The target is the phage gp6-like head-tail connector protein from Clostridia: MNLYADYEYYTSTYKGNLAKEEFEKSIMKASAYVRRITFGRADDNMEMEEVKLAACSVCDLIANDEKVRSKHSGRAVTSENTDGYSVSYESGGNGETADDLLKRNIFDTLLLYLEPTRLLYMGVEL

The starting nanobody, numbered sequentially along its chain rather than by an antibody scheme: EVQLVESGGGLVQPGGSLTLSCAASGFTVSKYAMAWYRQAPGKKRELVAGIFPFPVTNVMDSVKGRFTISRDNAKNSVYLQMNSLRAEDTAVYYCARSKDDDFFEDALDHWGQGTLVTVSS

The predicted pose of the binder on its target:
Amino acid sequence: MNLYADYEYYTSTYKGNLAKEEFEKSIMKASAYVRRITFGRADDNMEMEEVKLAACSVCDLIANDEKVRSKHSGRAVTSENTDGYSVSYESGGNGETADDLLKRNIFDTLLLYLEPTRLLYMGVEL
Amino acid sequence: EVQLVESGGGLVQPGGSLTLSCAASGFTVSKYAMAWYRQAPGKKRELVAGIFPFPVTNVMDSVKGRFTISRDNAKNSVYLQMNSLRAEDTAVYYCARSKDDDFFEDALDHWGQGTLVTVSS
Repeated sequence: MNLYADYEYYTSTYKGNLAKEEFEKSIMKASAYVRRITFGRADDNMEMEEVKLAACSVCDLIANDEKVRSKHSGRAVTSENTDGYSVSYESGGNGETADDLLKRNIFDTLLLYLEPTRLLYMGVEL
Repeated sequence: EVQLVESGGGLVQPGGSLTLSCAASGFTVSKYAMAWYRQAPGKKRELVAGIFPFPVTNVMDSVKGRFTISRDNAKNSVYLQMNSLRAEDTAVYYCARSKDDDFFEDALDHWGQGTLVTVSS
């Protein structure tokens, strides 16, 4: 599976703050999300800035979620006591887990970068 | 307990349209990635379209601009709108559920029985 950004790009262009080991742990899963949402088209567009930036940004989300979960022994955190994820919960009453919230944030981030690229052939609004 | 039932297939002329339906039971369709696959005679099954647990969809290049996938959460159903049909769209169409937000065949854990679409002049 291709990785869509390396650490040099992550630090020098994206201006990310993860340590190299943290980046290396998360970039594989981040790249898997980019590959999946583009139906594999990202593999033919690895030089595209939007692909690289999406991978870096999702990498941050995954690594920061891991950090939050380690502080709480891996339990899902409901809204009020984490600095990173309290904003993302809708209401908590509809069965959404911390994993569901992370996935939603990942997909919002992927849309931010990839929607303009035509790697996503999204359905018509309406 | 998990079931997927496709319907809406049939015979249609080139340039015509069909809407395929996939009624899901035993799970909440909005919590899973869902896909349409198709298999033409003598060929391997191929991915056609996918919809994520969010309002994010994608289609393969061969059907771009012609096919649209959608979901109706109230009816617990997924749809494939097929427009500008061509002879090469003739296939059995399958609805499938993904276990992990991946549309490649190894991630699909439940399949419907399929519905036949024939595009013939």

All the structures and binding outcomes described here are computed predictions, and none has been measured.

The first design carries D102N in CDR3, and it scores below the starting nanobody. The binder's Asp102 forms salt bridges with the target's Arg35 and Arg36 and also rests against Arg36. Asparagine has nearly the same shape but no charge, so the lost attraction to these arginines is the likely cost, although the mutant has no reliable pose in which to check this. The starting sequence remains the parent, the best design so far and the one on which the next mutation is made.

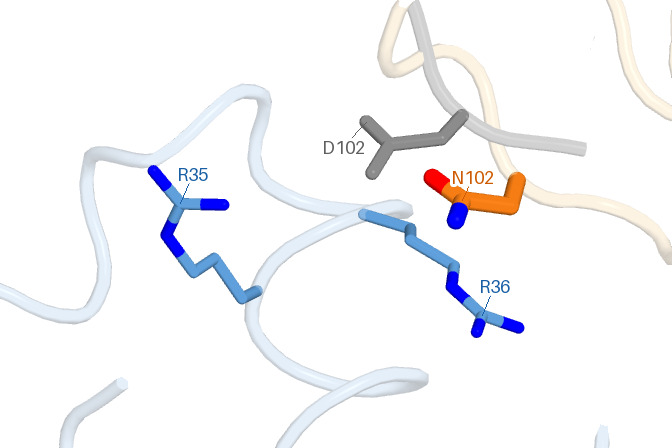
D102N, with the old side chain in gray, the new one in orange and the target's Arg35 and Arg36 in blue. Here and below, any dashes link polar atoms that lie close in one sampled model; the text goes by what most predictions agree on, which may be fewer bonds.

V56I, in CDR2, is predicted to improve binding. The binder's Val56 sits against the target's Ile37 and Leu111; isoleucine keeps both and also reaches Phe107 and Met122. The side chain is still branched at the beta carbon and has just one extra methylene, which appears to fill this hydrophobic patch more completely. This design becomes the parent.

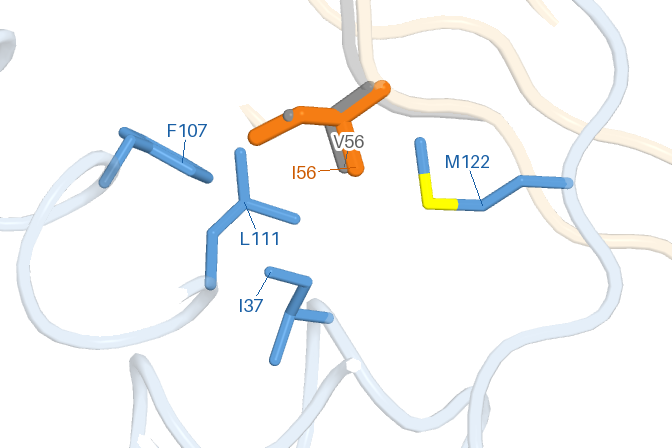
V56I among the target's Ile37, Phe107, Leu111 and Met122.

With V59Y, also in CDR2, computed binding goes down sharply. In the parent, Val59 lies against the target's Tyr121 while its backbone hydrogen-bonds to the target's Arg41. The tyrosine variant cannot be placed with confidence, so it is only an inference that the ring is too bulky for this arrangement. Valine stays.

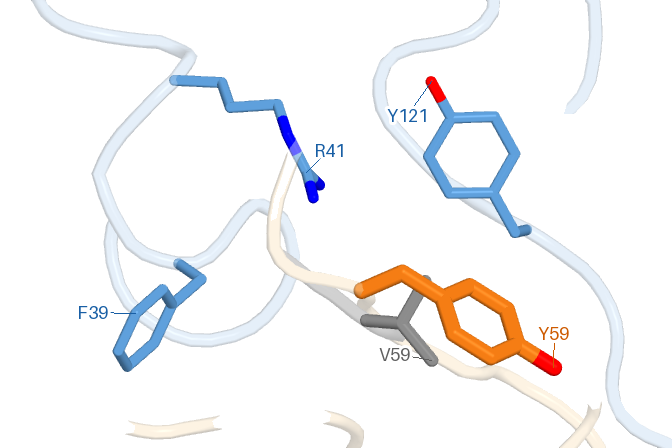
V59Y with the target's Phe39, Arg41 and Tyr121.

Next comes F103L in CDR3, and the modelled interaction gets stronger. The binder's Phe103 leans on the target's Phe39, whereas leucine only grazes it. Meanwhile the binder's Phe52 gains contact with that same Phe39, and its Asp101 comes up against the target's Phe107. A smaller side chain may let the neighbouring residues settle closer, repaying the contact it gives up. Leu103 is carried forward with Ile56.

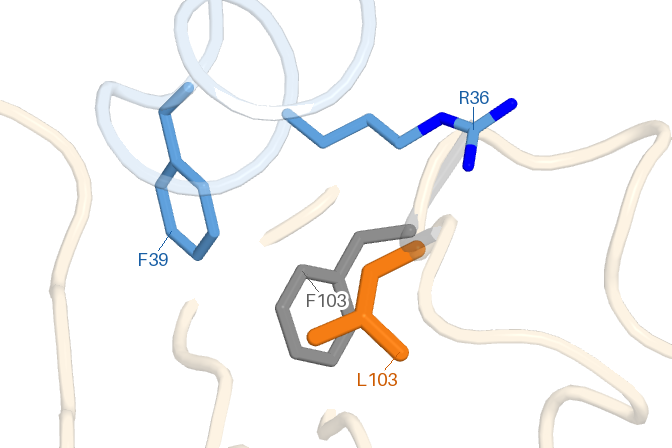
F103L beside the target's Arg36 and Phe39.

The design with T57F, in CDR2, scores far below the parent. The binder's Thr57 hydrogen-bonds to the backbone of the target's Gly123. Phenylalanine lies against Met122 and Gly123 but has no hydroxyl to make that bond. The neighbours suffer too: the binder's Asn58 loses its contact with the target's Leu120, and both Asn58 and Asp61 lose their hydrogen bonds to the target's Tyr121. The new packing seems a poor exchange for this polar network, and the mutation is dropped.

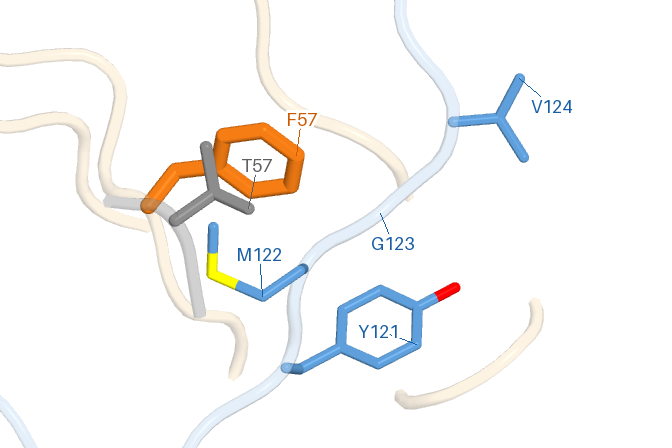
T57F alongside the target's Tyr121, Met122, Gly123 and Val124.

One residue along, N58D is predicted to impair binding severely. The binder's Asn58 hydrogen-bonds to the target's backbone at Ile37, Leu119 and Tyr121, bonds to Arg41 as well, and nestles against Phe39 and Leu120. No trustworthy pose emerges for the aspartate. An amide can both donate and accept hydrogen bonds, while a carboxylate only accepts, so the mutation probably leaves backbone carbonyls facing a negative charge with no donor. The parent keeps Asn58.

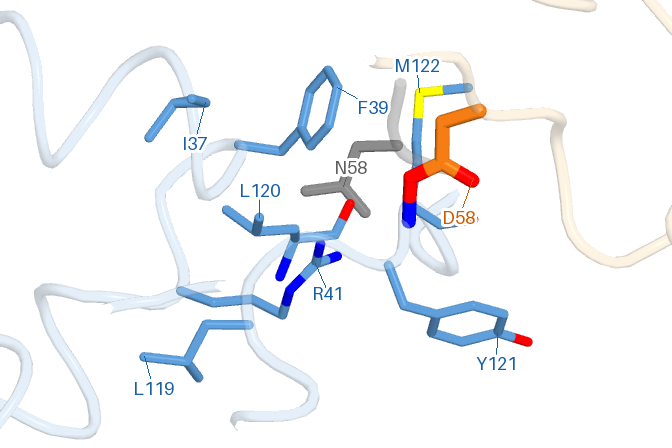
N58D with the target's Ile37, Phe39, Arg41 and Leu119 through Met122.

V59W makes the modelled interaction much weaker and is set aside. Where the binder's valine engages the target's Arg41 and Tyr121, tryptophan meets Met122, and the nanobody shifts on the target. The binder's Phe52 and Asn58 both come away from the target's Phe39, and Asn58 loses its bond to the Ile37 backbone. The indole apparently cannot be accommodated without disturbing the centre of the interface.

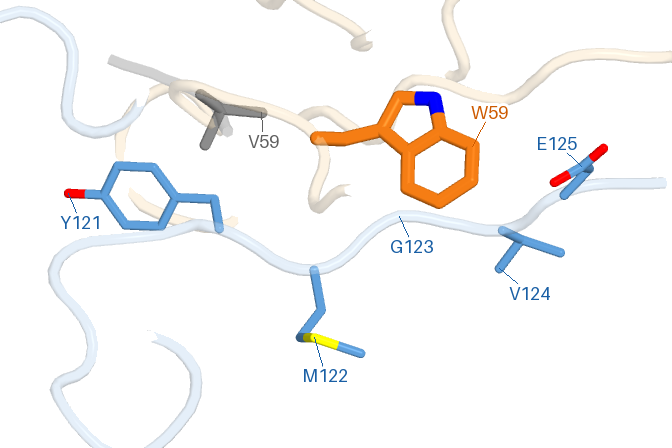
V59W near the target's Tyr121 through Glu125, with the old binder laid onto the new pose.

For V59F, computed binding also falls steeply. The pose moves again, and the new ring ends up on the target's Phe107 instead of Tyr121, with no backbone bond to Arg41. The binder's Phe52 and Asn58 lose the target's Phe39, and Asn58 no longer bonds to the Leu119 backbone. Since phenylalanine fares badly too, the tyrosine hydroxyl is unlikely to have been the main problem earlier. The parent is unchanged.

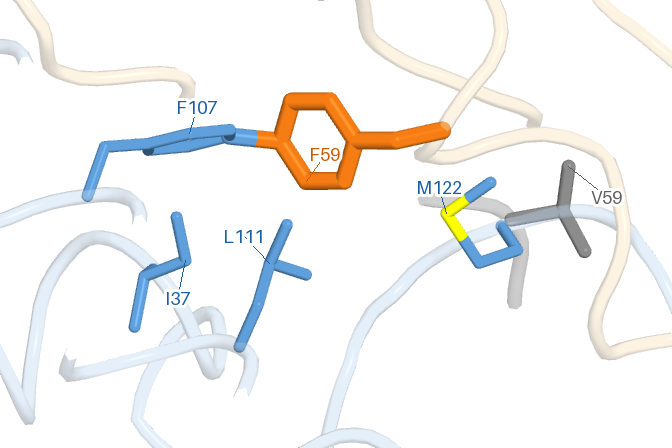
V59F near the target's Ile37, Phe107, Leu111 and Met122, with the old binder superimposed on the new pose.

Back in CDR3, D101M scores well below the parent. The binder's Asp101 touches the target's Lys103 and Phe107 and forms a salt bridge with the lysine. Methionine keeps both packing contacts and adds the target's Tyr33, but it cannot pair with a charge. That suggests the salt bridge is worth more here than additional hydrophobic surface, and Asp101 is retained.

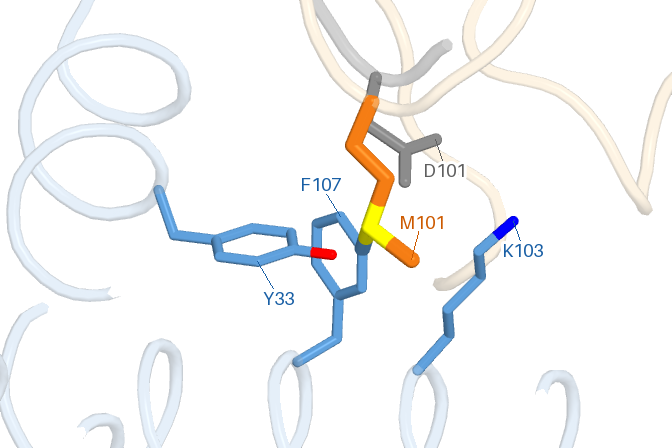
D101M with the target's Tyr33, Lys103 and Phe107.

With P55K in CDR2, computed binding goes up. The binder's Pro55 rests on the target's Glu125, while lysine makes only glancing contact with Glu125 and Met122, so the contacts do not really explain the gain. A positive charge near the glutamate could help, as could freeing the loop from proline's constraint, but no salt bridge is seen. Lys55 joins Ile56 and Leu103 in the parent.

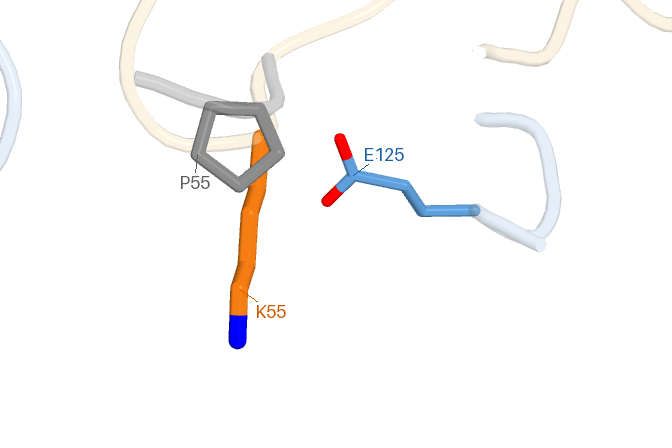
P55K next to the target's Glu125.

V59F is now made on this new parent, and it is again predicted to impair binding greatly. This time the binder's Phe59 keeps valine's backbone bond to the target's Arg41 and its contact with Tyr121. The binder's Thr57 even gains a bond to the Tyr121 backbone, and its Leu103 closes on the target's Phe39. Yet the binder's Phe52 and Asn58 again lose Phe39, and Asn58 its bond to the target's Leu119. These losses recur on both backgrounds, which makes them a plausible source of the penalty. Val59 stays.

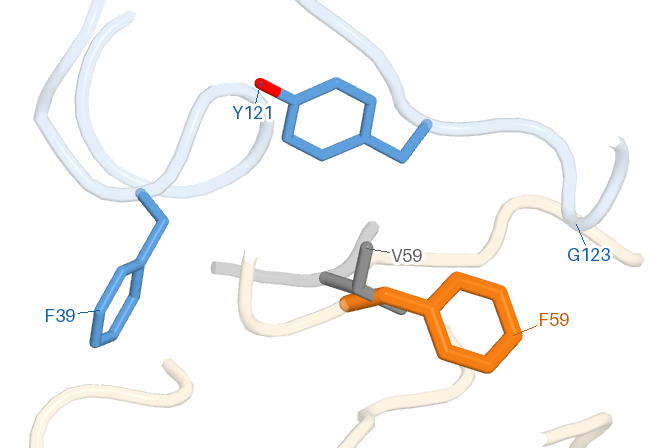
V59F with the target's Phe39, Tyr121 and Gly123.

Repeating N58D on the Lys55 parent leaves the modelled interaction far weaker. As before, the aspartate variant has no dependable pose to compare with asparagine's network of hydrogen bonds. The target's Arg41 might look like an invitation for an acid, but any such attraction seems unable to make up for the missing amide. The mutation is discarded.

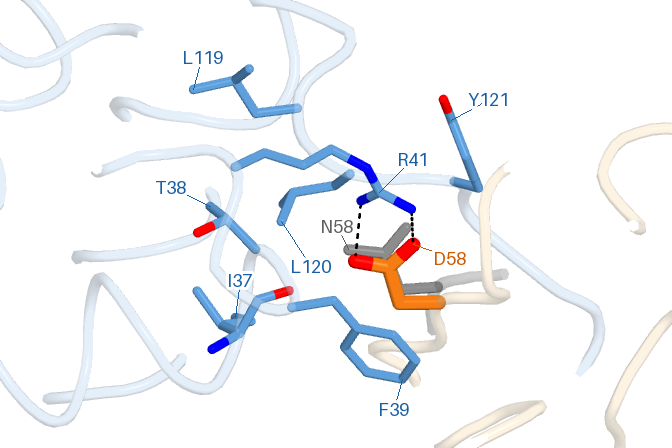
N58D with the target's Ile37, Thr38, Phe39, Arg41 and Leu119 through Tyr121.

At the same position, N58W scores far below the parent. Tryptophan lies against the target's Phe39 and Arg41 but makes none of asparagine's hydrogen bonds. The binder's Phe52 and Met60 lose their hold on Phe39, although its Leu103 gains one. A large ring can cover this site, but presumably cannot stand in for a small group that satisfies the target's backbone, and it is not kept.

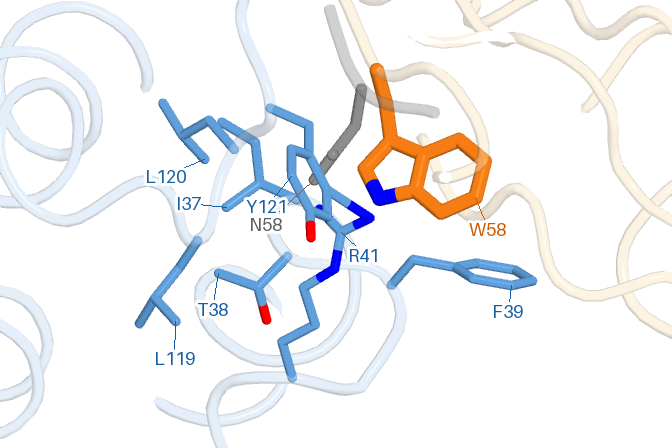
N58W among the target's Ile37, Thr38, Phe39, Arg41 and Leu119 through Tyr121.

F52L, in CDR2, sends computed binding down by a wide margin. In the parent, Phe52 spans the target's Arg36, Ile37, Phe39 and Phe107. The placement of the leucine variant is too uncertain to read. Leucine is still hydrophobic, but it probably lacks the reach and flat face needed to bridge these residues, so the same substitution that helps at binder position 103 does not transfer. Phe52 remains.

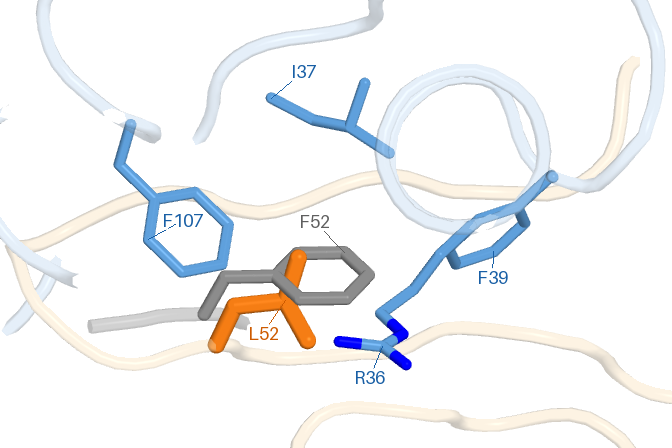
F52L with the target's Arg36, Ile37, Phe39 and Phe107.

With V59L, the modelled interaction gets much weaker. Leucine preserves the backbone bond to the target's Arg41 and the contact with Tyr121. Elsewhere, the binder's Thr57 gains a bond to the Tyr121 backbone and its Met60 loses the target's Phe39. These modest changes do not account well for so large a drop. Every replacement tried here is larger than valine and lacks its beta branch, so either size or backbone preference could be responsible. The parent keeps its valine.

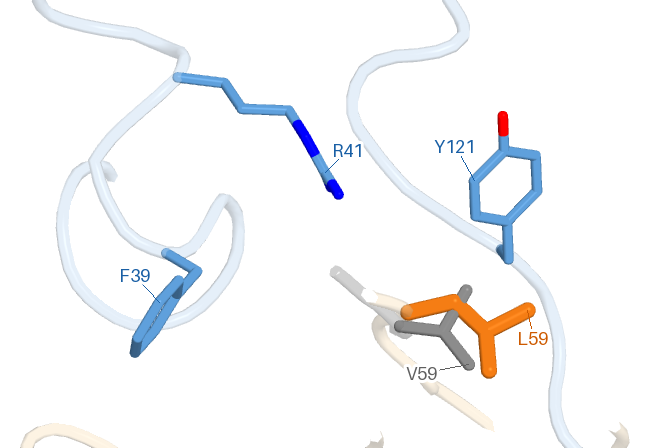
V59L beside the target's Phe39, Arg41 and Tyr121.

N58G is predicted to impair binding heavily. Without a side chain, the position loses its hydrogen-bond network and merely brushes the target's Tyr121 and Met122. The binder's Val59 also lets go of the target's Arg41 and Tyr121, and its Phe52 leaves the target's Phe39, which Leu103 now contacts. Taken with aspartate and tryptophan, glycine suggests that Asn58 both grips the target and positions its own neighbours. Asparagine is retained.

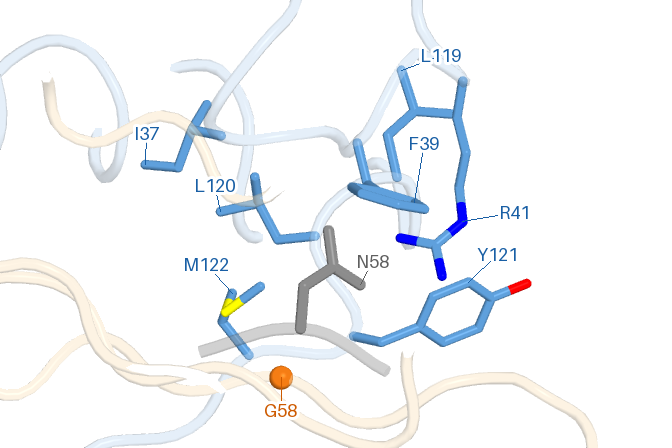
N58G with the target's Ile37, Phe39, Arg41 and Leu119 through Met122.

The design with D101G, in CDR3, scores below the parent and is not carried forward. Glycine gives up the salt bridge to the target's Lys103 and the packing against Lys103 and Phe107, leaving only a faint touch on Arg36. The binder's Asp102 loses its salt bridge to that arginine, and at the target's Phe39 the binder's Phe104 drops away as Leu103 moves in. Both replacements of Asp101 point to the value of its charge, though the contacts do not show why glycine costs less than methionine.

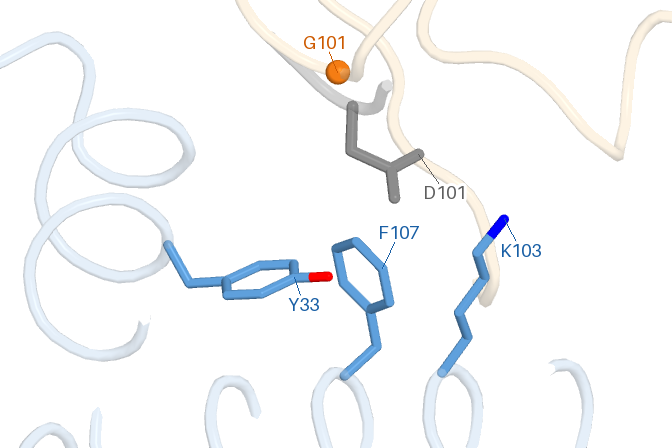
D101G with the target's Tyr33, Lys103 and Phe107.

The best design of the series is P55K+V56I+F103L, which scores far above the starting nanobody and has a confidently predicted interface: EVQLVESGGGLVQPGGSLTLSCAASGFTVSKYAMAWYRQAPGKKRELVAGIFPFKITNVMDSVKGRFTISRDNAKNSVYLQMNSLRAEDTAVYYCARSKDDDLFEDALDHWGQGTLVTVSS

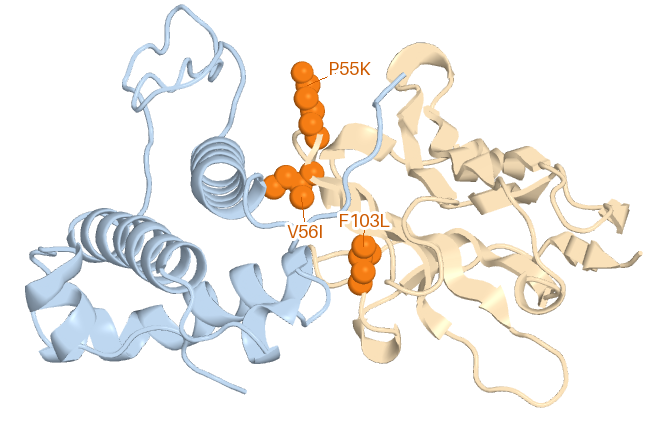
The whole final complex, with the target in pale blue, the binder in pale orange and the side chains that differ from the start as orange spheres.

Against this target, the predictions favor a binder whose CDR2 combines hydrophobic packing with precise hydrogen bonds. The binder's Phe52, Pro53, Phe54 and Ile56 gather around the target's Phe107, with Phe52 extending to Ile37 and Phe39, and Ile56 to Ile37, Leu111 and Leu120. An aromatic ring is preferred to leucine at binder position 52, and isoleucine to valine at 56. The next residues do best when small: Thr57 for its bond to the target's Gly123, Asn58 for an amide that ties together the target's backbone at Ile37, Leu119 and Tyr121, and Val59 for a compact fit against Tyr121.

Around this core, the predictions favor acidic CDR3 residues, with Asp101 and Asp102 paired to the target's Lys103 and Arg36 respectively. Lysine is preferred to proline at binder position 55 and leucine to phenylalanine at 103, though neither makes much direct contact. The framework contributes too, with Leu47 and Met60 on the target's Phe39, Asp61 paired with its Arg41 and Arg71 with its Glu125, but no mutation tests these. For predicted binding, the changes to avoid are larger side chains at binder positions 57 to 59, losing the amide at 58, trimming the ring at 52, and neutralising either aspartate at 101 and 102.